# Reading the interface between a minibinder and a UPF0235 protein

The surface covered by this binder was a stretch of β-strands, bordered by loops and a piece of helix. Aromatic and aliphatic side chains lay along the strands, with acidic residues and arginines around them. It belonged to the UPF0235 protein COU75_01020 from Candidatus Peregrinibacteria.

Target sequence: MLTDLKAEFRQKGTVQFYVRVRSGMAQTAVQSIMDDESVKIHVAAIPENGKANAELKRYLADEFGVTKEHIKMLSGASNRVKLIRVVRPHP

The starting design, a helical minibinder of 94 residues: SAAERLAEMERNAPSRVVRYVIRNATKTLREYFGVSDGDIVRVLEAALRDEQAFRELGRLVNDYAVGVEGGYPPAEKERLRRETEALVRRLLAA

The predicted pose of the binder on its target:
């Protein structure tokens, strides 16, 4: 489901999108792309912002082939709706 | 109409982030702040000319909507409401 976002990341070296988080789930996975183009993600971590945020960053880092430092949470750190930027490590 | 203008702004948004903010701000300002569609057009047009204001608008309306749904303490909701109203007023005057 992240194919278009990954393609943009590969092409431009960065991509931004909103994520809607539901924590406390059995598995961390993308559930859907919403009509407003936000990405609904279930997160397998207890519903504490620090733990859910860390698991979300781990998952996205794996998906985009970067380390967690390159997953920037630009807004919504304490909210279930977050603005995410993925940046490519530079030379 | 103003409603048609809002739909056009959303369709013509230059990025998914801009489109998300247009949609979210329109819904939030209409449903929770009672702002007319005509004034929402003016707010969004002003915000699109001011990157920093646009980011601030997106943050405030998103936080307000989440706070209403998630049951933020009344003081926190009131603070977000005041900040959002102040930004709306500033953008309408721009």
């Amino acid at each position: 489901m992240l194919t278009d976002l990954k393609a943009e990341f590969r092409q431009k070296g960065t991509v931004q999108f909103y994520v809607r988080v539901r924590s406390g789930m059995a598995q961390t996975a993308v559930q859907s792309i919403m009509d407003d183009e936000s990405v609904k993600i279930h997160v397998a971590a207890i519903p504490e912002n620090g733990k859910a945020n860390a698991e979300l960053k781990r998952y996205l880092a794996d998906e985009f082939g970067v380390t967690k430092e390159h997953i920037k949470m630009l807004s919504g750190a304490s909210n279930r709706v977050k603005l995410i930027r993925v940046v490519r490590p530079h030379p | 109409s103003a409603a048609e203008r809002l739909a056009e702004m959303e369709r013509n948004a230059p990025s998914r982030v801009v489109r998300y903010v247009i949609r979210n701000a329109t819904k939030t300002l209409r449903e929770y702040f009672g702002v007319s569609d005509g004034d929402i057009v003016r707010v969004l047009e002003a915000a699109l000319r001011d990157e920093q204001a646009f980011r601030e608008l997106g943050r405030l309306v998103n936080d307000y909507a989440v706070g209403v749904e998630g049951g933020y303490p009344p003081a926190e909701k009131e603070r977000l409401r005041r900040e959002t109203e102040a930004l709306v007023r500033r953008l309408l005057a721009a």

Binder helix 2 lay against the target's Tyr18 and its acidic run of Asp35, Asp36 and Glu37, while helix 4 met the target's Asn79, Arg80 and Val81. Each variant was made from, and compared with, the best design so far, called the reference. All structures and outcomes here were computed predictions, untested by experiment.

## Charges on helices 4 and 2

In terms of predicted binding, Asn62→Lys/Gly70→Glu made the binder superior to the starting design. On helix 4, Asn62 had rested against the target's Val81. Lysine kept that contact, reached target Met34 and formed a salt bridge with target Asp36. Glu70 paired with target Arg20, where glycine had made no lasting contact.

The binder also shifted, bringing its Val21 onto target Tyr18 and its Asn24 into a hydrogen bond with target Asp36, while its Asp63 let go of target Asn79. Complementary charges probably helped, though neither mutation could be credited alone. Both were carried forward.

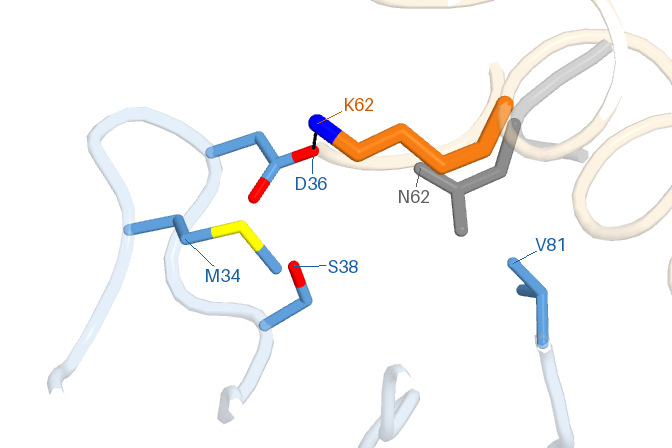
Asn62→Lys with the old binder laid onto the new pose, showing the old side chain in gray, the new in orange, and target Met34, Asp36, Ser38 and Val81 in blue. Here and below, any dashes link polar atoms that lie close in one sampled model; the description keeps to bonds found in a majority of the models.

The Arg16→Gln/Glu70→Gln variant lost a great deal of predicted affinity and was dropped. On helix 2, Arg16 had formed salt bridges with the target's Glu8 and Glu37, leaned on its Leu5 and hydrogen-bonded to its Gln16 backbone. Binder Glu70 had paired with target Arg20. With both charges neutralized, the binder could no longer be placed reliably, perhaps because glutamine cannot sustain those ion pairs.

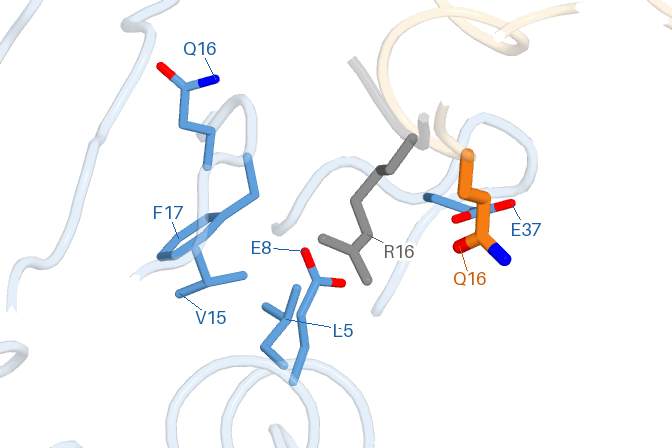
Arg16→Gln, with the variant laid onto the earlier pose, near target Leu5, Glu8, Gln16 and Glu37.

Following Arg55→Val, the binder was expected to bind about as tightly as the reference, which stayed in place. This helix 4 arginine had touched the target's Leu74 and Leu83, close to the like charge of its Arg85. Valine gave up Leu74 but kept Leu83 and a hydrogen bond from the binder backbone to target Tyr18. Reduced repulsion may have offset the lost packing.

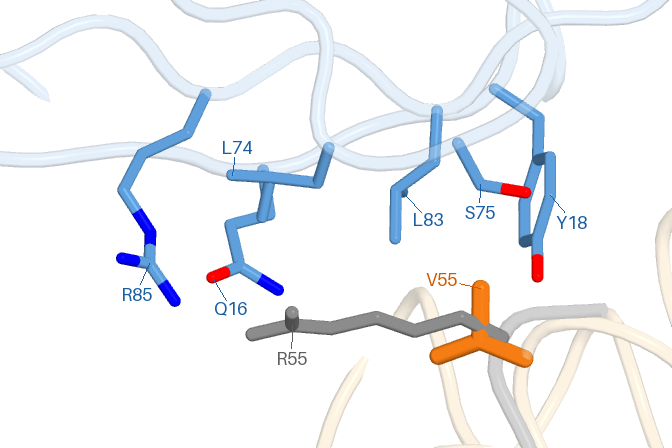
Arg55→Val beside target Tyr18, Leu74, Leu83 and Arg85.

## The strand surface and its margins

Set against the reference, Tyr20→Phe outperformed it by a wide margin in predicted binding and was carried forward. Both rings sat against the target's Tyr18, Asp36 and Ser38, so the contacts alone did not explain the gain at this helix 2 position. The tyrosine's original hydrogen bond to target Arg20 was already absent from the reference. One possibility is that phenylalanine avoided the cost of burying a hydroxyl without a good partner.

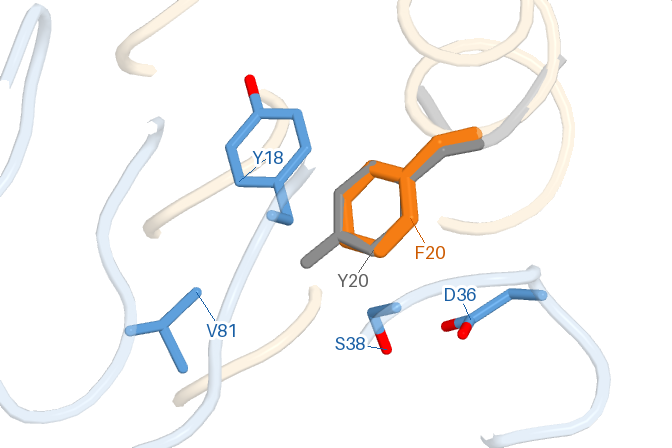
Tyr20→Phe among target Tyr18, Asp36, Ser38 and Val81.

Glu56→Gln seemed to hurt modelled binding and was not kept. The helix 4 glutamate had hydrogen-bonded to target Ser75, whereas glutamine only grazed it. The two side chains are similar in size, so the likely difference was that a carboxylate accepts a hydrogen bond from serine more strongly than an amide does.

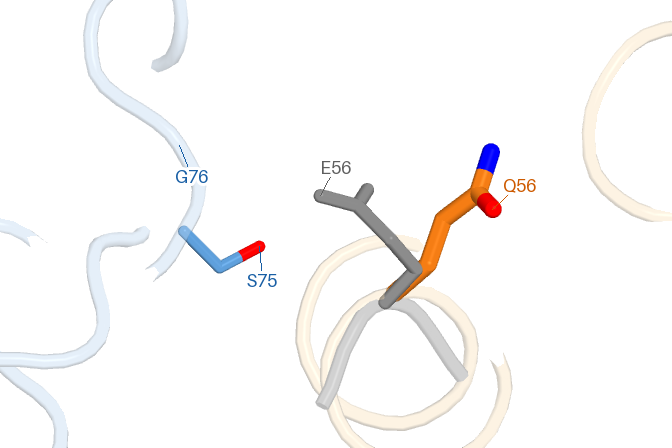
Glu56→Gln next to target Ser75 and Gly76.

As a partner for the target, Phe20→Tyr/Lys62→Tyr was predicted to be far inferior to the reference and was set aside. Binder Phe20 had nestled against target Tyr18, Asp36 and Ser38, and binder Lys62 had paired with that same aspartate. The variant had no dependable placement. Restoring the hydroxyl reversed an earlier gain, and removing the positive charge may have added to the damage.

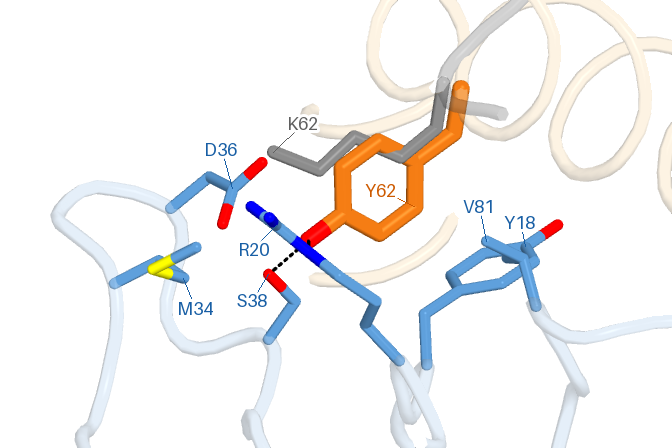
Lys62→Tyr with target Tyr18, Arg20, Met34, Asp36, Ser38 and Val81.

The Arg16→Phe variant lost much of its computed affinity, so arginine stayed. The ring still touched the target's Leu5, Glu8 and Glu37, but the salt bridge to Glu8, the hydrogen bond to the target's Gln16 backbone and the contact with its Phe17 were gone. Bulk apparently could not replace a charged hydrogen-bond donor at this acidic site.

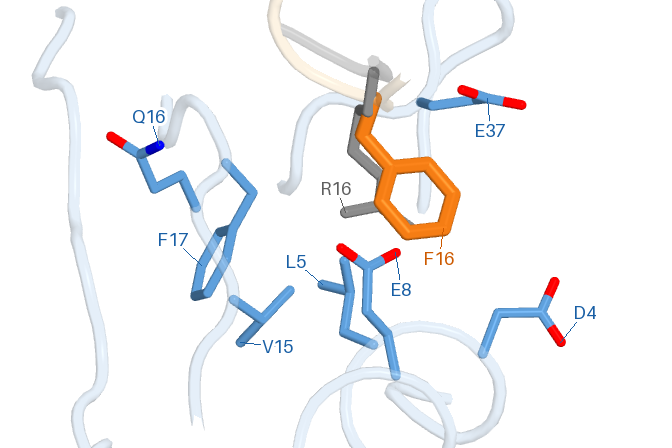
Arg16→Phe near target Leu5, Glu8, Gln16, Phe17 and Glu37.

## Along helices 4 and 5

With Thr84→Ile, the binder was expected to hold the target about as tightly as before, and the reference was unchanged. Neither side chain at this helix 5 position made a persistent contact with the target, so the added hydrophobicity presumably had nothing to offer the interface.

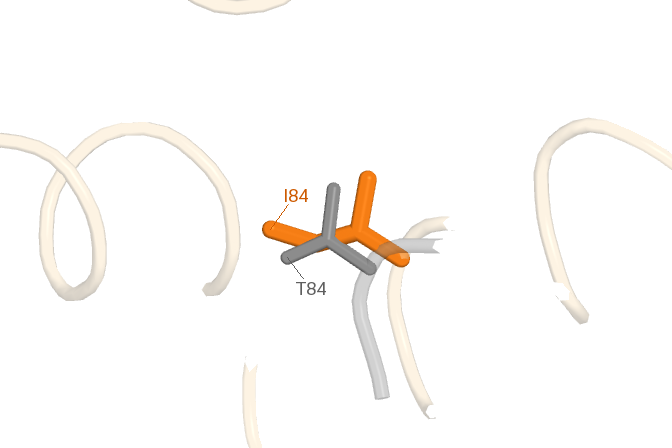
Thr84→Ile, with no target residue close enough to be drawn.

Lys62→Tyr, now on its own, fell far short of the reference in predicted binding and was discarded. Tyrosine stayed against target Val81 and found hydrogen bonds to target Arg20 and Ser38, but it lost the target's Met34 and the salt bridge with its Asp36. The new polar contacts did not compensate, suggesting that a flexible, positively charged side chain suited the acidic loop better.

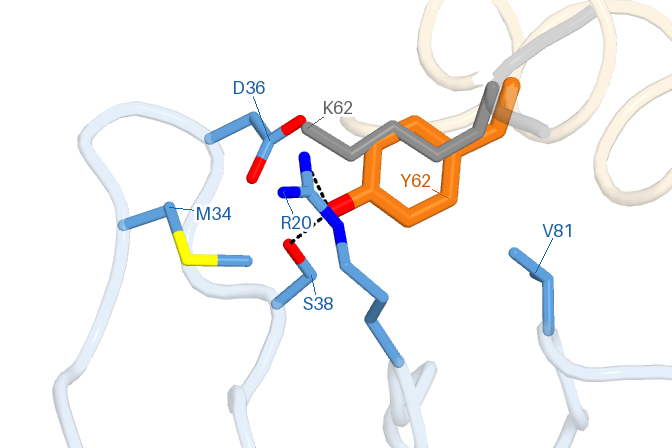
Lys62→Tyr among target Arg20, Met34, Asp36, Ser38 and Val81.

Arg55→Thr seemed neutral for modelled binding and was not adopted. Like the similarly shaped valine, threonine lost target Leu74 while retaining target Leu83 and the backbone hydrogen bond to target Tyr18. A small polar side chain appeared as acceptable here as a small nonpolar one.

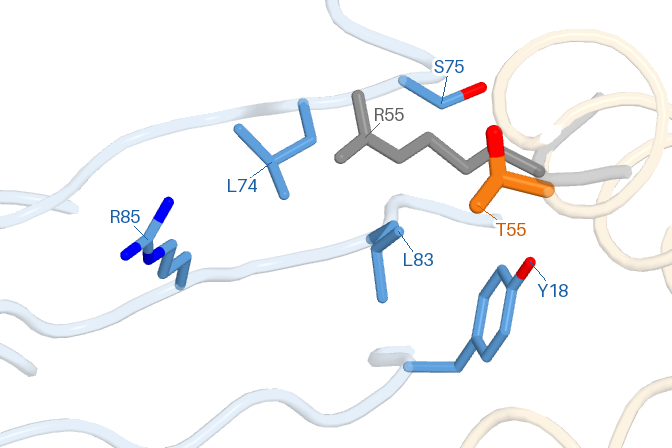
Arg55→Thr beside target Tyr18, Leu74, Leu83 and Arg85.

For binding the target, Arg55→His was predicted to leave the binder on par with the reference, which again stood. Histidine kept the same contacts with target Tyr18 and Leu83 as threonine had. Because the hydrogen bond came from the binder's main chain, it could plausibly survive quite different side chains.

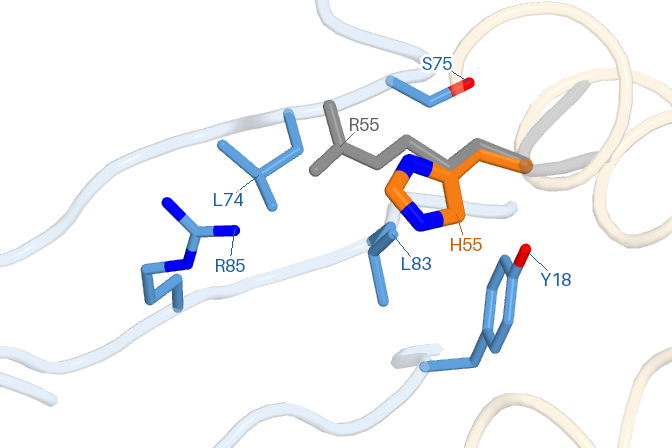
Arg55→His beside target Tyr18, Leu74, Leu83 and Arg85.

The Glu76→Gln variant roughly kept its predicted affinity, without replacing the reference. Glu76 had reached from helix 5 to form a salt bridge with target Arg80, and glutamine made no regular contact at all. Ion pairs exposed to water often contribute little, which may have been the case on this target loop.

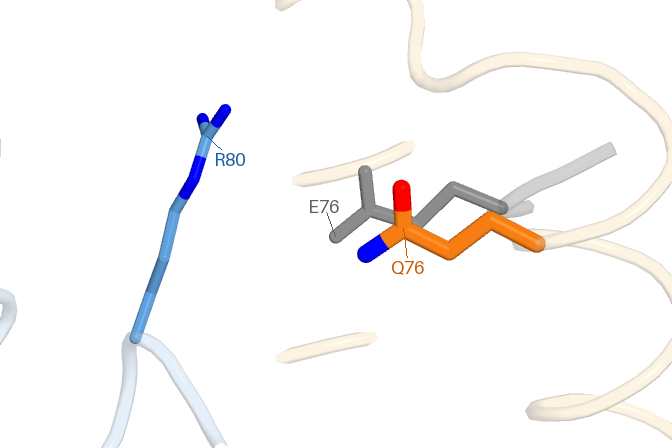
Glu76→Gln near target Arg80.

After Arg55→Leu/Val66→Glu, binding was expected to be about as tight as in the reference, and neither mutation was kept. Leu55 preserved the familiar contacts with target Tyr18 and Leu83. Further along helix 4, Val66 had touched target Arg20, and glutamate added a salt bridge to it. That arginine already had a partner in binder Glu70, so another may have added little, although opposing effects of the two mutations could not be excluded.

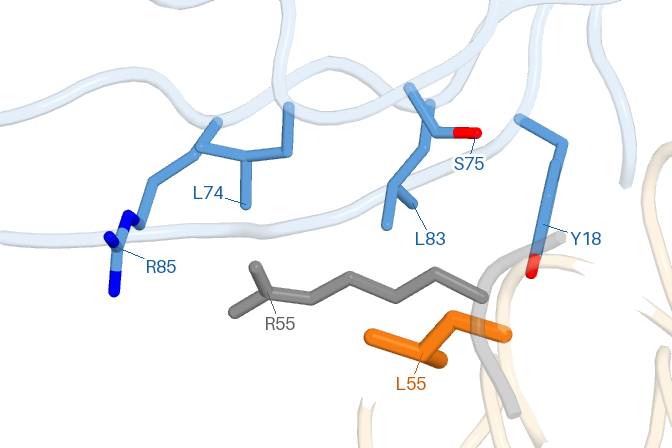
Arg55→Leu beside target Tyr18, Leu74, Leu83 and Arg85.

## Around the target's Tyr18 and nearby loops

Compared with the reference, Arg16→Thr/Val21→Leu underperformed badly in predicted binding and was dropped. The short threonine hydrogen-bonded to target Glu37 but no longer reached the target's Leu5, Glu8, Gln16 or Phe17. Leu21, though larger than valine, lost the contact with target Tyr18. The result fit the earlier losses on replacing binder Arg16, but either helix 2 mutation could have contributed.

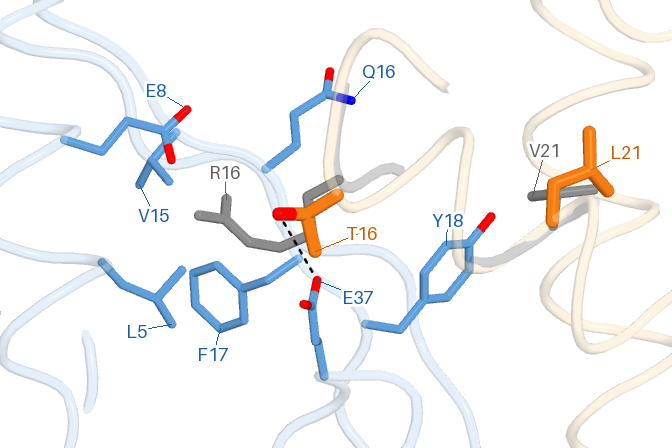
Arg16→Thr/Val21→Leu with target Leu5, Glu8, Gln16, Phe17, Tyr18 and Glu37.

Arg55→Gly/Tyr72→Met seemed to hurt modelled binding severely and was not retained. Unlike the other replacements at position 55, glycine made no stable target contact, losing even the backbone hydrogen bond to target Tyr18. In the binder loop, Met72 lost the tyrosine's contact with target Arg80. The binder shifted, and its Val21 and Glu56 parted from target Tyr18 and Ser75, respectively. Glycine may have loosened helix 4, but its effect could not be separated from methionine's.

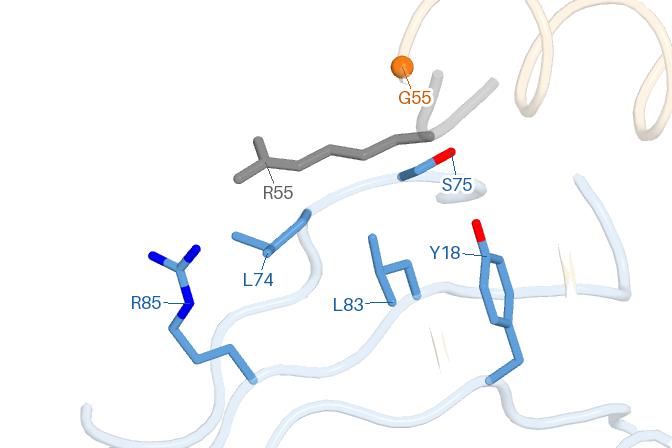
Arg55→Gly beside target Tyr18, Leu74, Leu83 and Arg85.

In predicted binding, Asn24→Gln made the binder far inferior to the reference, so asparagine remained. Glutamine still hydrogen-bonded to target Asp36 and also pressed against it, leaving no obvious local explanation. Further back on helix 2, however, Arg16 lost its hold on the target's Gln16 backbone and Phe17. The extra methylene may have nudged the helix out of its preferred position.

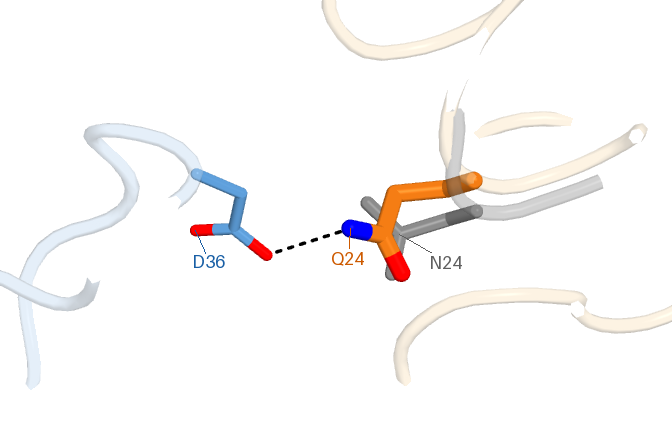
Asn24→Gln next to target Asp36.

The Arg59→Val variant gained substantially in predicted affinity and became the reference. From helix 4, arginine had lain against the target's Ser75, Gly76, Asn79 and Val81, with a hydrogen bond to Asn79. Valine lost that bond but kept all those neighbours and added target Tyr18. A compact hydrophobic group probably fitted better between the ring and the loop. Meanwhile, binder Asp63 regained its hydrogen bond to target Asn79, and binder Glu56 lost its bond to target Ser75, which was evidently dispensable in this setting.

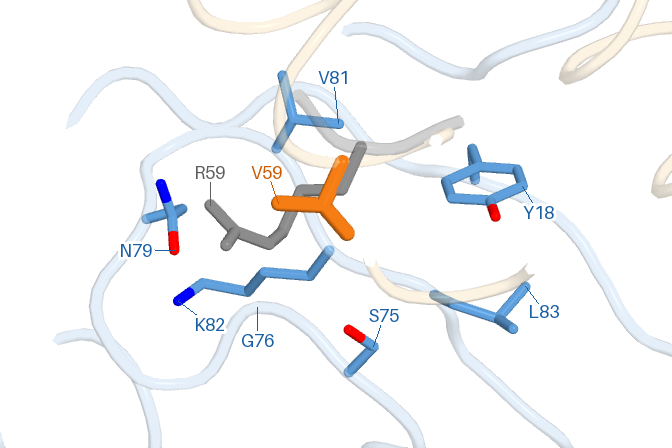
Arg59→Val among target Tyr18, Ser75, Gly76, Asn79 and Val81.

Following Phe20→Met, the binder was expected to bind less tightly, and phenylalanine was kept. Methionine still touched target Tyr18 and Asp36 but lost target Ser38. Nearby, binder Arg16 left target Leu5 and Phe17 and paired with target Glu37, while binder Arg23 lost its hydrogen bond to the target's Asp35 backbone. A flat, rigid ring probably seated helix 2 better than a flexible chain.

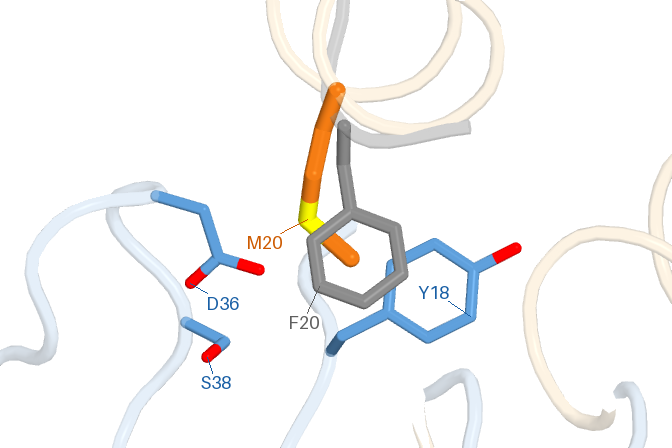
Phe20→Met among target Tyr18, Asp36 and Ser38.

## The interface as a whole

The best design carried Tyr20→Phe/Arg59→Val/Asn62→Lys/Gly70→Glu. It was predicted to bind far better than the start, with a confidently modelled interface.

Final sequence: SAAERLAEMERNAPSRVVRFVIRNATKTLREYFGVSDGDIVRVLEAALRDEQAFRELGVLVKDYAVGVEEGYPPAEKERLRRETEALVRRLLAA

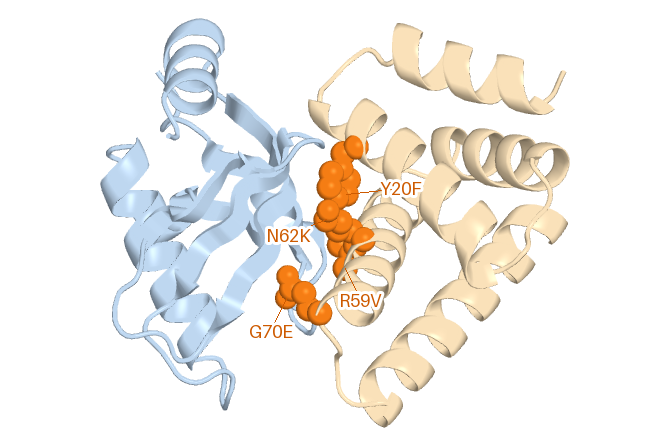
The whole final complex, with the target in pale blue, the binder in pale orange and the side chains that differ from the start as orange spheres.

The predictions favored nonpolar side chains against the target's Tyr18: phenylalanine at binder position 20 and a compact valine at 59. Around them, they favored binder Arg16 reaching the target's Glu8 and Gln16 backbone, with binder Lys62 and the short amide of Asn24 meeting target Asp36. Binder Glu70 complemented target Arg20, although it was never changed alone.

Binder position 55 accepted valine, threonine, histidine and, alongside another mutation, leucine, all of which preserved its backbone hydrogen bond. The changes at binder positions 76 and 84 mattered little. The predictions argued against removing the binder's positive charge at 16 or 62, placing tyrosine or methionine at 20, lengthening the amide at 24, combining glycine at 55 with methionine at 72, or neutralizing Glu56 while it was bonded to target Ser75. Overall, they favored a snug hydrophobic contact on the strands, flanked by long, positively charged side chains able to reach the target's acidic residues.